Q: The target is a putative acetyltransferase from Gammaproteobacteria, possibly just one domain of it.

Target sequence: MEQIAEFTLRAITPQDNPSIAQVIRQVSAEHGLTEDKGYGVADPTLDDMYSVYSQANAMYWVIEHNGKIVGGGGFAPLAGKPNVCELQKMYFLPQTRGHGLAKRIVALSLKQAKQLGYQHMYLETTECLGAAVKLYEKLGFEHLDSAWGETGHDACEVVMAKSL

Starting minibinder: SYEDMSEEEKRDVLDTMKELGKELGFVDVFQDDDFVVAESSHETLVFFLDSDLAKLSREEMRELLRKAMERDKELN

Co-folded model of the target and the binder:
Amino acid sequence: MEQIAEFTLRAITPQDNPSIAQVIRQVSAEHGLTEDKGYGVADPTLDDMYSVYSQANAMYWVIEHNGKIVGGGGFAPLAGKPNVCELQKMYFLPQTRGHGLAKRIVALSLKQAKQLGYQHMYLETTECLGAAVKLYEKLGFEHLDSAWGETGHDACEVVMAKSL
Amino acid sequence: SYEDMSEEEKRDVLDTMKELGKELGFVDVFQDDDFVVAESSHETLVFFLDSDLAKLSREEMRELLRKAMERDKELN
Repeated sequence: MEQIAEFTLRAITPQDNPSIAQVIRQVSAEHGLTEDKGYGVADPTLDDMYSVYSQANAMYWVIEHNGKIVGGGGFAPLAGKPNVCELQKMYFLPQTRGHGLAKRIVALSLKQAKQLGYQHMYLETTECLGAAVKLYEKLGFEHLDSAWGETGHDACEVVMAKSL
Repeated sequence: SYEDMSEEEKRDVLDTMKELGKELGFVDVFQDDDFVVAESSHETLVFFLDSDLAKLSREEMRELLRKAMERDKELN
């Protein structure tokens, strides 16, 4: 069979913890995002993401290609807002880009979050200009005047939300 | 290599993948932008809808999807 550019999205497992942490660190380093700036790479649970996202009302998908984890994304409850989830940890190695995988994870997240009873999906991104913001706008996220939760404020932030 | 596929060629590939997905028990198979998306119980597969996918025979497409369904059944 010829090589086909197949990507598989599935729920995170405990065995994925080292690989997804490495992806997040690699992507963060590629973009100059450092632990001292409050980005996701500074998250103390980075090496045990399964324990975070296997909890009720959370979900994380990993992207598998040729037996390797090459990206991921998902959501968890927004602290202090019981009807709101937050899109989190959207990281993609270069070989995943241009394959619509960020859009697919957002679509899966919106569907699952709605099924779980959330009323809104919220996000923060440190890319003030760029493809991620344009993607979220096309998917119906709207810009907010201010953050909805207790989140980092040390870098340029774009905050958005979508009704479910 | 990237080749321009006609909309008819894209539709034929998509229709074949949909038929095979139904045969094999996928939840859904659909096109999103330039991709074929195949959803099973635990996994979502994404294929670029291109000439490389179109080169597969129907039986090769079936085997591609069958292997994915076997993997999905092993997940709980």

A: Every structure and binding outcome here comes from computation, and nothing has been measured.

Q: What does the first trial, p.Phe35Asn/p.Glu74Ala, do to the binder?

A: The variant is predicted to bind better. Phe35, on the binder's second strand, lies against the target's Gly98–His99–Gly100 loop, whereas Asn35 hydrogen-bonds to the backbone of His99. A small amide plausibly suits a glycine-rich loop with accessible backbone. Binder Val37 loses contact with target Arg104, and position 74, in the third helix, has no lasting contact either way. Neither substitution is isolated, and both are carried forward.

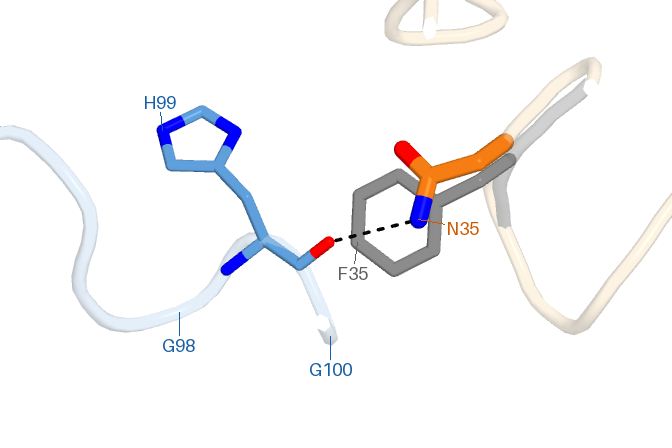
Binder p.Phe35Asn beside target Gly98, His99 and Gly100, with the old side chain gray, the new one orange and target residues blue. Only one of the repeated predictions is pictured each time, with dashes for its possible hydrogen bonds; the text counts only contacts that most of the models share.

Q: What about p.Val46Tyr/p.Lys55Thr?

A: This pair is predicted to bind far worse. Val46, on the binder's third strand, pairs its backbone with target Phe7 and rests against Leu101, while Lys55 in the second helix has no regular partner. The variant cannot be placed reliably on the target. Tyrosine may crowd the paired strands, though the two effects cannot be separated.

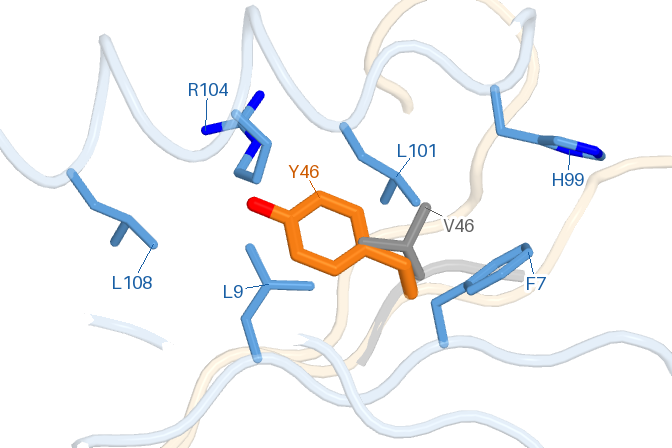
Binder p.Val46Tyr, overlaid on the earlier pose, near target Phe7, Leu101 and Arg104.

Q: And p.Asp52Ala/p.Leu64Phe?

A: Together they are predicted to be very harmful. Asp52 in the second helix grazes target Ile4, and Leu64 in the third grazes Ile4 and Glu6. No dependable binding arrangement emerges for the variant, and such light contacts do not reveal which substitution is responsible.

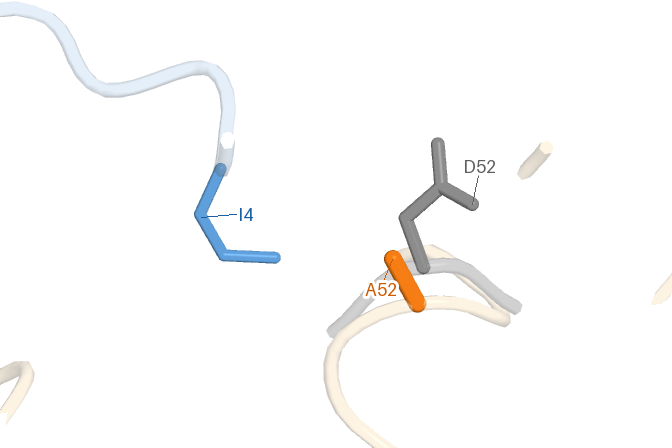
Binder p.Asp52Ala, overlaid on the earlier pose, near target Ile4.

Q: How does p.Asn35Arg fare?

A: It is predicted to bind much worse. Asn35 bonds to the target's His99 backbone, but with arginine the binder's placement becomes uncertain. A long, positive side chain may fit poorly at this loop, which leads into a helix bearing target Lys103 and Arg104.

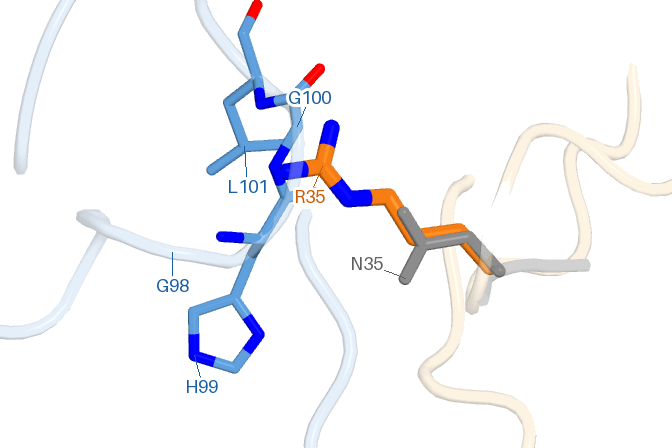
Binder p.Asn35Arg, overlaid on the earlier pose, beside target Gly98 to Leu101.

Q: What happens with p.Glu60Ile?

A: The substitution is predicted to be strongly harmful. Glu60, in the third helix, only brushes target Met1, yet the isoleucine variant has no trustworthy pose. That faint contact cannot explain the result, although a hydrophobic side chain may be ill suited to a site that could face solvent.

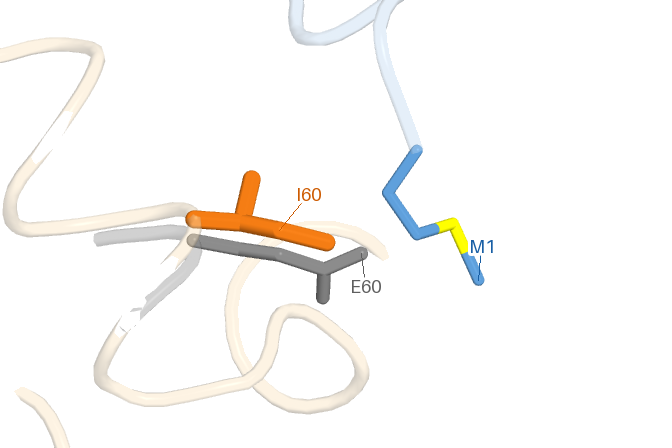
Binder p.Glu60Ile, overlaid on the earlier pose, near target Met1.

Q: What does p.Val46Leu do?

A: This variant is predicted to bind far worse. Leu46 lies against target Thr8, giving up valine's pairing with Phe7 and contact with Leu101. The binder's strand slips, so that Leu45 replaces Thr44 as the backbone partner of target Leu9. Valine's branching near the backbone favors strands and may help hold the earlier alignment.

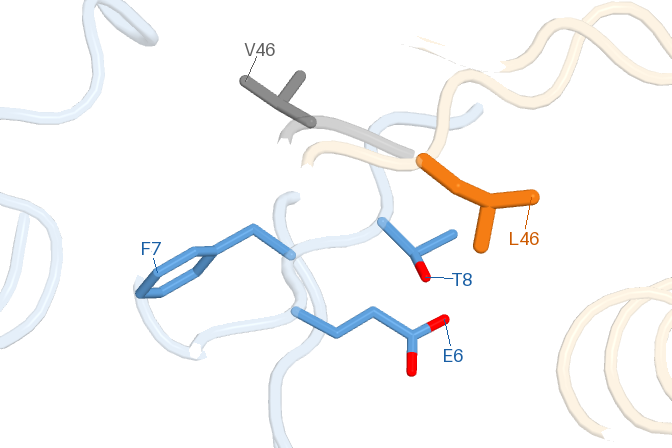
Binder p.Val46Leu near target Glu6, Phe7 and Thr8, with the old binder overlaid on the new pose.

Q: And p.Glu60Asp?

A: It is predicted to be harmless, with no clear gain. Aspartate sits more firmly against target Met1 than glutamate does. Set beside the isoleucine result, this suggests that staying acidic or polar matters more than length. Glu60 stays.

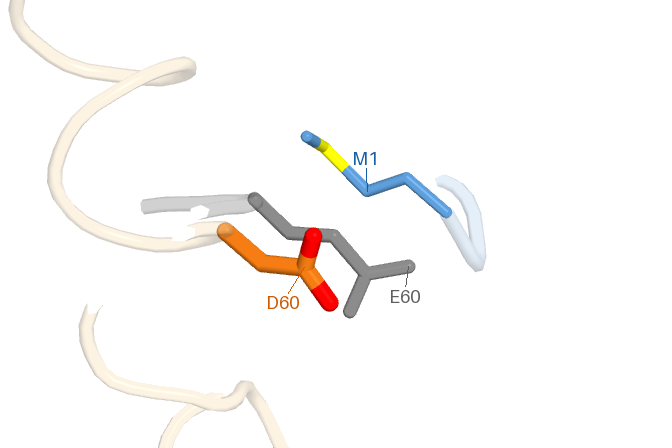
Binder p.Glu60Asp near target Met1.

Q: How does p.Leu64Ile compare with the best design so far?

A: It is predicted to bind better. Where leucine skims target Ile4 and Glu6, isoleucine settles against Ile4, and binder Val37 regains contact with target Arg104. The different branching probably gives a closer hydrophobic fit to the target's N-terminal segment. Ile64 is carried forward.

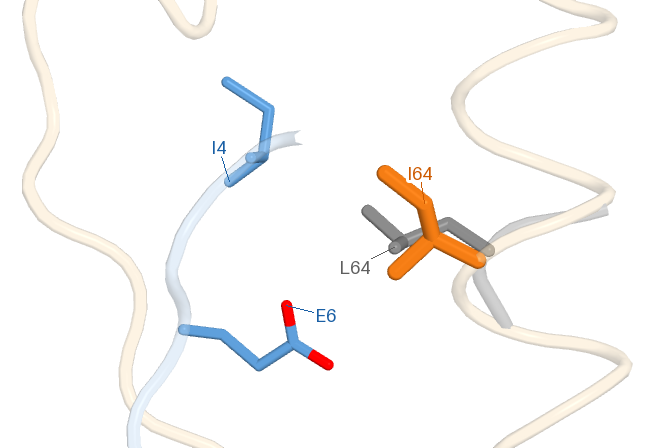
Binder p.Leu64Ile near target Ile4 and Glu6.

Q: What follows from p.Arg71Glu?

A: The change is predicted to be harmful. Arg71, in the third helix, lightly touches target Thr8, while Glu71 has no persistent partner. New contacts from binder Tyr2 to target His99 and binder Phe48 to target Phe7 do not compensate. A negative charge may be unwelcome near target Glu6, which forms a salt bridge with Arg71 in the starting design.

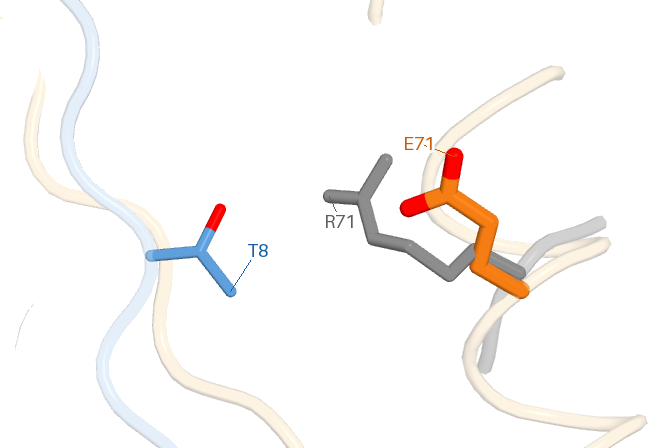
Binder p.Arg71Glu near target Thr8.

Q: What about p.Leu45His/p.Leu56Tyr?

A: The pair is predicted to bind about equally well. On the third strand, Leu45 rests against target Glu6, whereas His45 meets Ala5 and Thr8 and hydrogen-bonds to Thr8. In the loop after the second helix, Tyr56 gives up leucine's contact with target Ile4. Binder Val46 gains a backbone bond to Glu6 but leaves Leu101. Gains and losses may cancel, and neither substitution is kept.

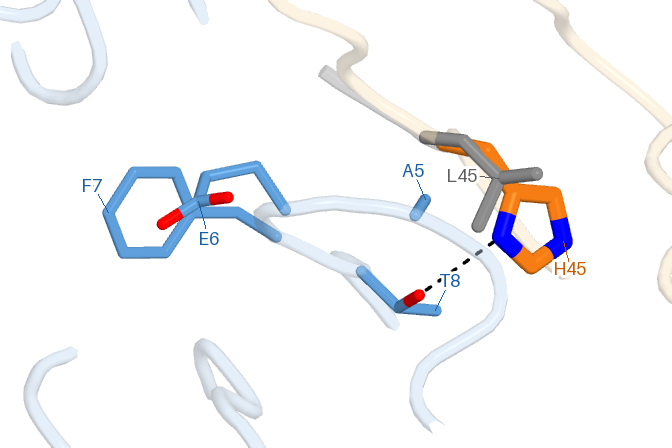
Binder p.Leu45His beside target Ala5, Glu6, Phe7 and Thr8.

Q: And p.Leu56Phe alone?

A: That variant is predicted to bind much worse. Phe56 still meets target Ile4, as leucine does, but binder Phe47 loses its own contact with Ile4. The ring may disturb this hydrophobic cluster. Size alone is not the explanation, since tyrosine is tolerated alongside His45, where it stays off the target.

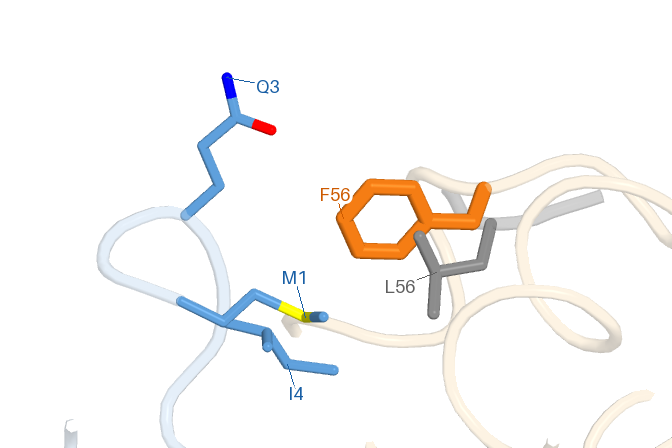
Binder p.Leu56Phe near target Met1, Gln3 and Ile4.

Q: What does p.Thr44Tyr/p.Val46Ile give?

A: The combination is predicted to be harmful. Both third-strand positions keep their backbone bonds, to target Leu9 and Phe7 respectively. Tyr44 reaches target Leu108 instead of Arg104, Ile46 adds Leu9 to its contact with Leu101, and binder Arg71 hydrogen-bonds to Thr8. However, binder Val37 leaves Arg104 and Ile64 leaves Ile4. Extra bulk here may loosen the fit elsewhere, but neither substitution can be blamed alone.

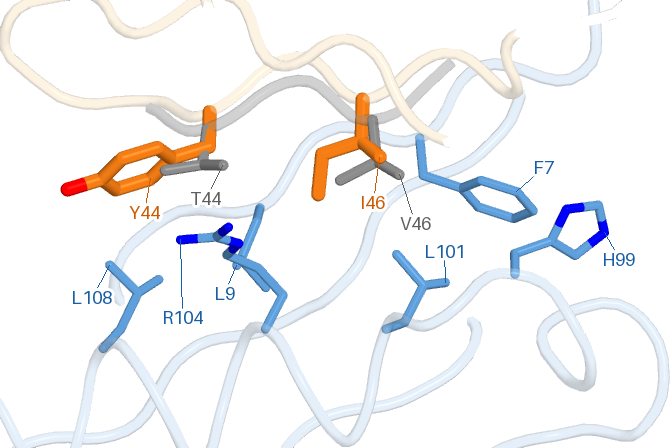
Binder p.Thr44Tyr/p.Val46Ile near target Phe7, Leu9, Leu101, Arg104 and Leu108.

Q: How does p.Asn35His do?

A: It is predicted to bind worse. Histidine keeps the bond to the target's His99 backbone, and also leans against and hydrogen-bonds to that residue's side chain. Meanwhile, binder Phe47 loses target Ile4. The local contacts do not explain the decline, but accommodating a ring may carry a cost elsewhere.

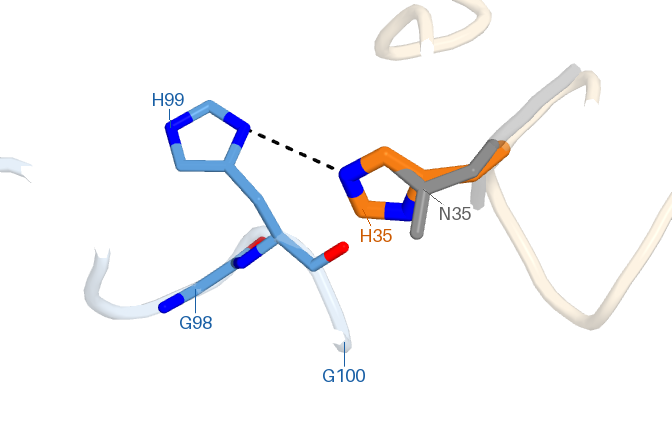
Binder p.Asn35His beside target Gly98, His99 and Gly100.

Q: And p.Leu45Val?

A: This is predicted to be very harmful. Leucine lies against target Glu6, while valine only skims Glu6, Phe7 and Thr8, and binder Phe47 again parts from Ile4. Valine may be too short to reach across, as the longer histidine does in its paired trial.

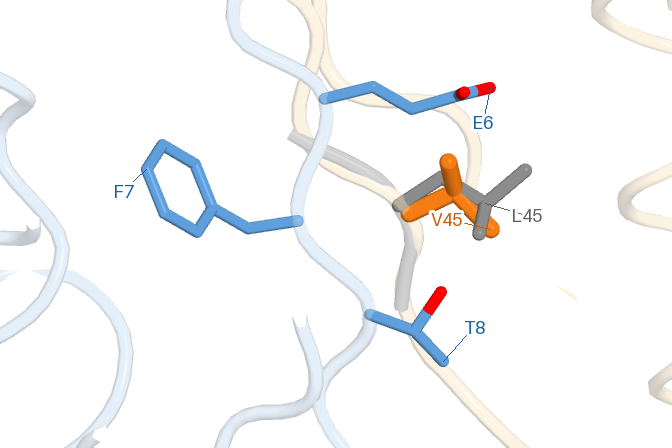
Binder p.Leu45Val beside target Glu6, Phe7 and Thr8.

Q: What is the outcome of p.Asp50Phe?

A: The variant is predicted to bind better. Position 50, in the second helix, has no sustained target contact before or after, so the effect appears indirect. The binder moves along the target's strand: Leu45 takes over pairing with target Leu9 from Thr44, which now meets Arg10. Binder Val37 leaves Arg104, and Glu43 leaves Thr8. A similar slip accompanies p.Val46Leu, so realignment alone does not explain the gain. Phe50 is carried forward.

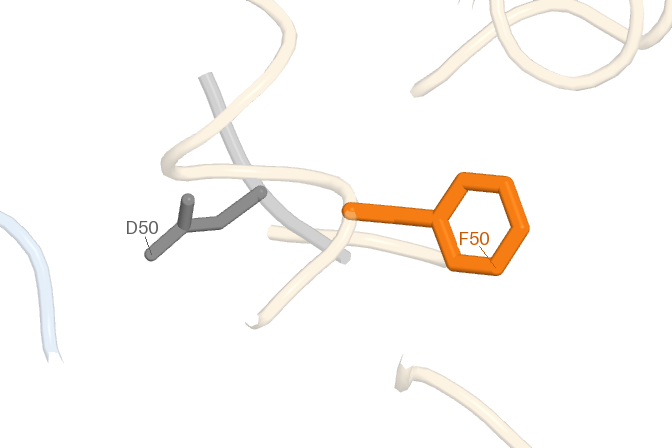
Binder p.Asp50Phe, with no target residue close enough to be drawn.

Q: What happens with p.Arg71Asn?

A: It is predicted to bind worse. In the best design so far, Arg71 forms a salt bridge with target Glu6, and the shorter, neutral asparagine makes no lasting contact. Together with the glutamate result, this points to a preference for a long, positive side chain.

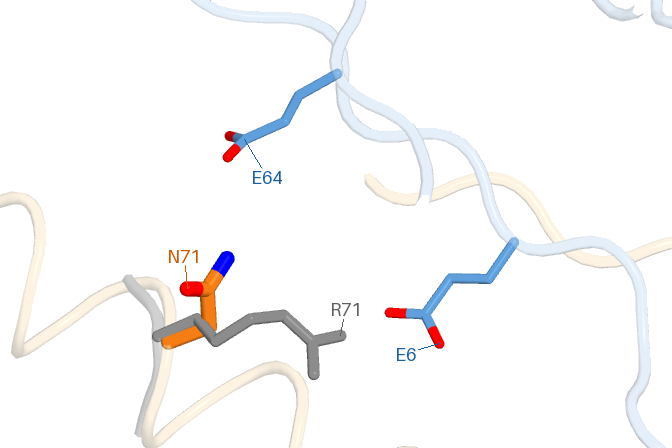
Binder p.Arg71Asn near target Glu6 and Glu64.

Q: And p.Phe30Trp/p.Leu45Ala?

A: The pair is predicted to be strongly harmful. On the first strand, Trp30 lies more fully against target Arg104 than phenylalanine does. Ala45 keeps the backbone bond to target Leu9 but loses leucine's side-chain contacts with Leu9 and Arg104. Binder Asp32 also loses its salt bridge to Arg104, and Ile64 leaves Met1, although Asn35 draws against His99. Alanine may leave a gap or tryptophan may displace the salt bridge, and the trial cannot distinguish these.

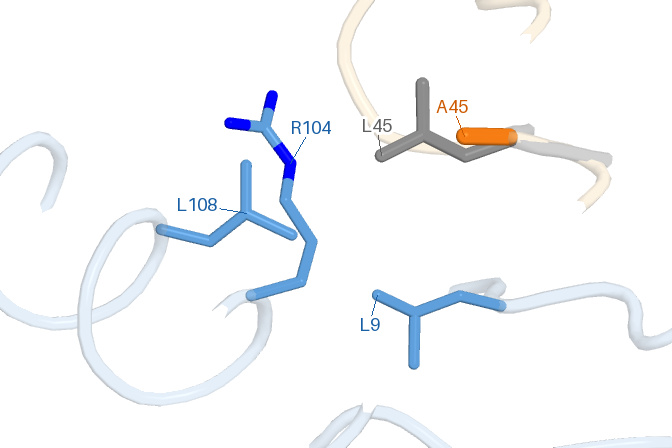
Binder p.Leu45Ala near target Leu9, Arg104 and Leu108.

Q: What about p.Phe47Leu?

A: It is predicted to be harmless, leaving binding about level. Phe47, on the third strand, pairs with the target's Phe7 backbone and nestles among Phe7, Leu9, Leu101 and Arg104. Leucine keeps the pairing and the Leu101 contact. New contacts from binder Asp32 to Arg104 and Leu45 to Leu108 may offset the smaller side chain. Phe47 stays.

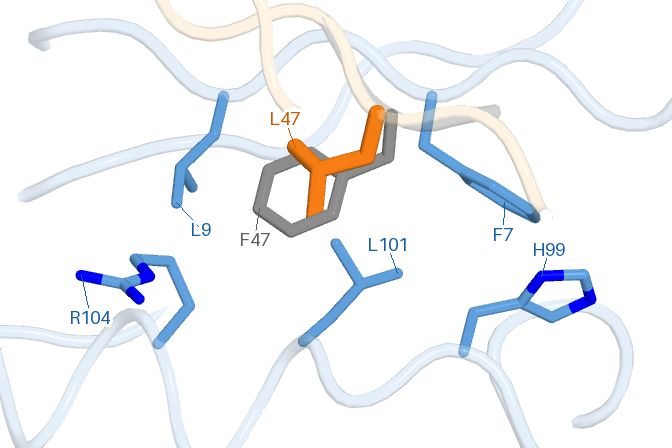
Binder p.Phe47Leu near target Phe7, Leu9, Leu101 and Arg104.

Q: Which design is best overall?

A: The one carrying p.Phe35Asn/p.Asp50Phe/p.Leu64Ile/p.Glu74Ala is predicted to bind far better than the start, with a confidently modelled interface.

Final sequence: SYEDMSEEEKRDVLDTMKELGKELGFVDVFQDDDNVVAESSHETLVFFLFSDLAKLSREEMREILRKAMERDKALN

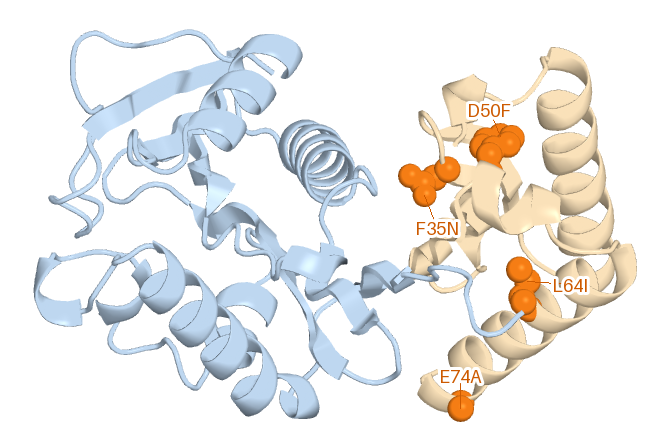
The whole final complex, with the target pale blue, the binder pale orange and side chains that differ from the start as orange spheres.

Q: What does this target want from a binder?

A: The predictions favor a strand that pairs with the target's own, here through binder Leu45 with target Leu9 and binder Phe47 with target Phe7. Both also place hydrophobic side chains between that strand and the target helix bearing Leu101 and Arg104. At 47, leucine serves about as well as phenylalanine.

Around this core, the favored design covers target Met1 and Ile4 with binder Leu56 and Ile64, and offers a small amide, Asn35, to the His99 backbone. Its charges complement the target's: binder Asp32 meets Arg104, Asp33 meets Lys103, and Arg71 meets Glu6. Phe50 is predicted to help without touching the target.

The predictions argue against arginine or histidine at binder position 35, phenylalanine at 56, isoleucine at 60 and loss of the positive charge at 71. Variants that shorten Leu45 or enlarge Val46 also fare poorly, though several carry a second substitution and most precede the strand's realignment. Extra contacts at one position are best judged against those lost across the rest of the interface.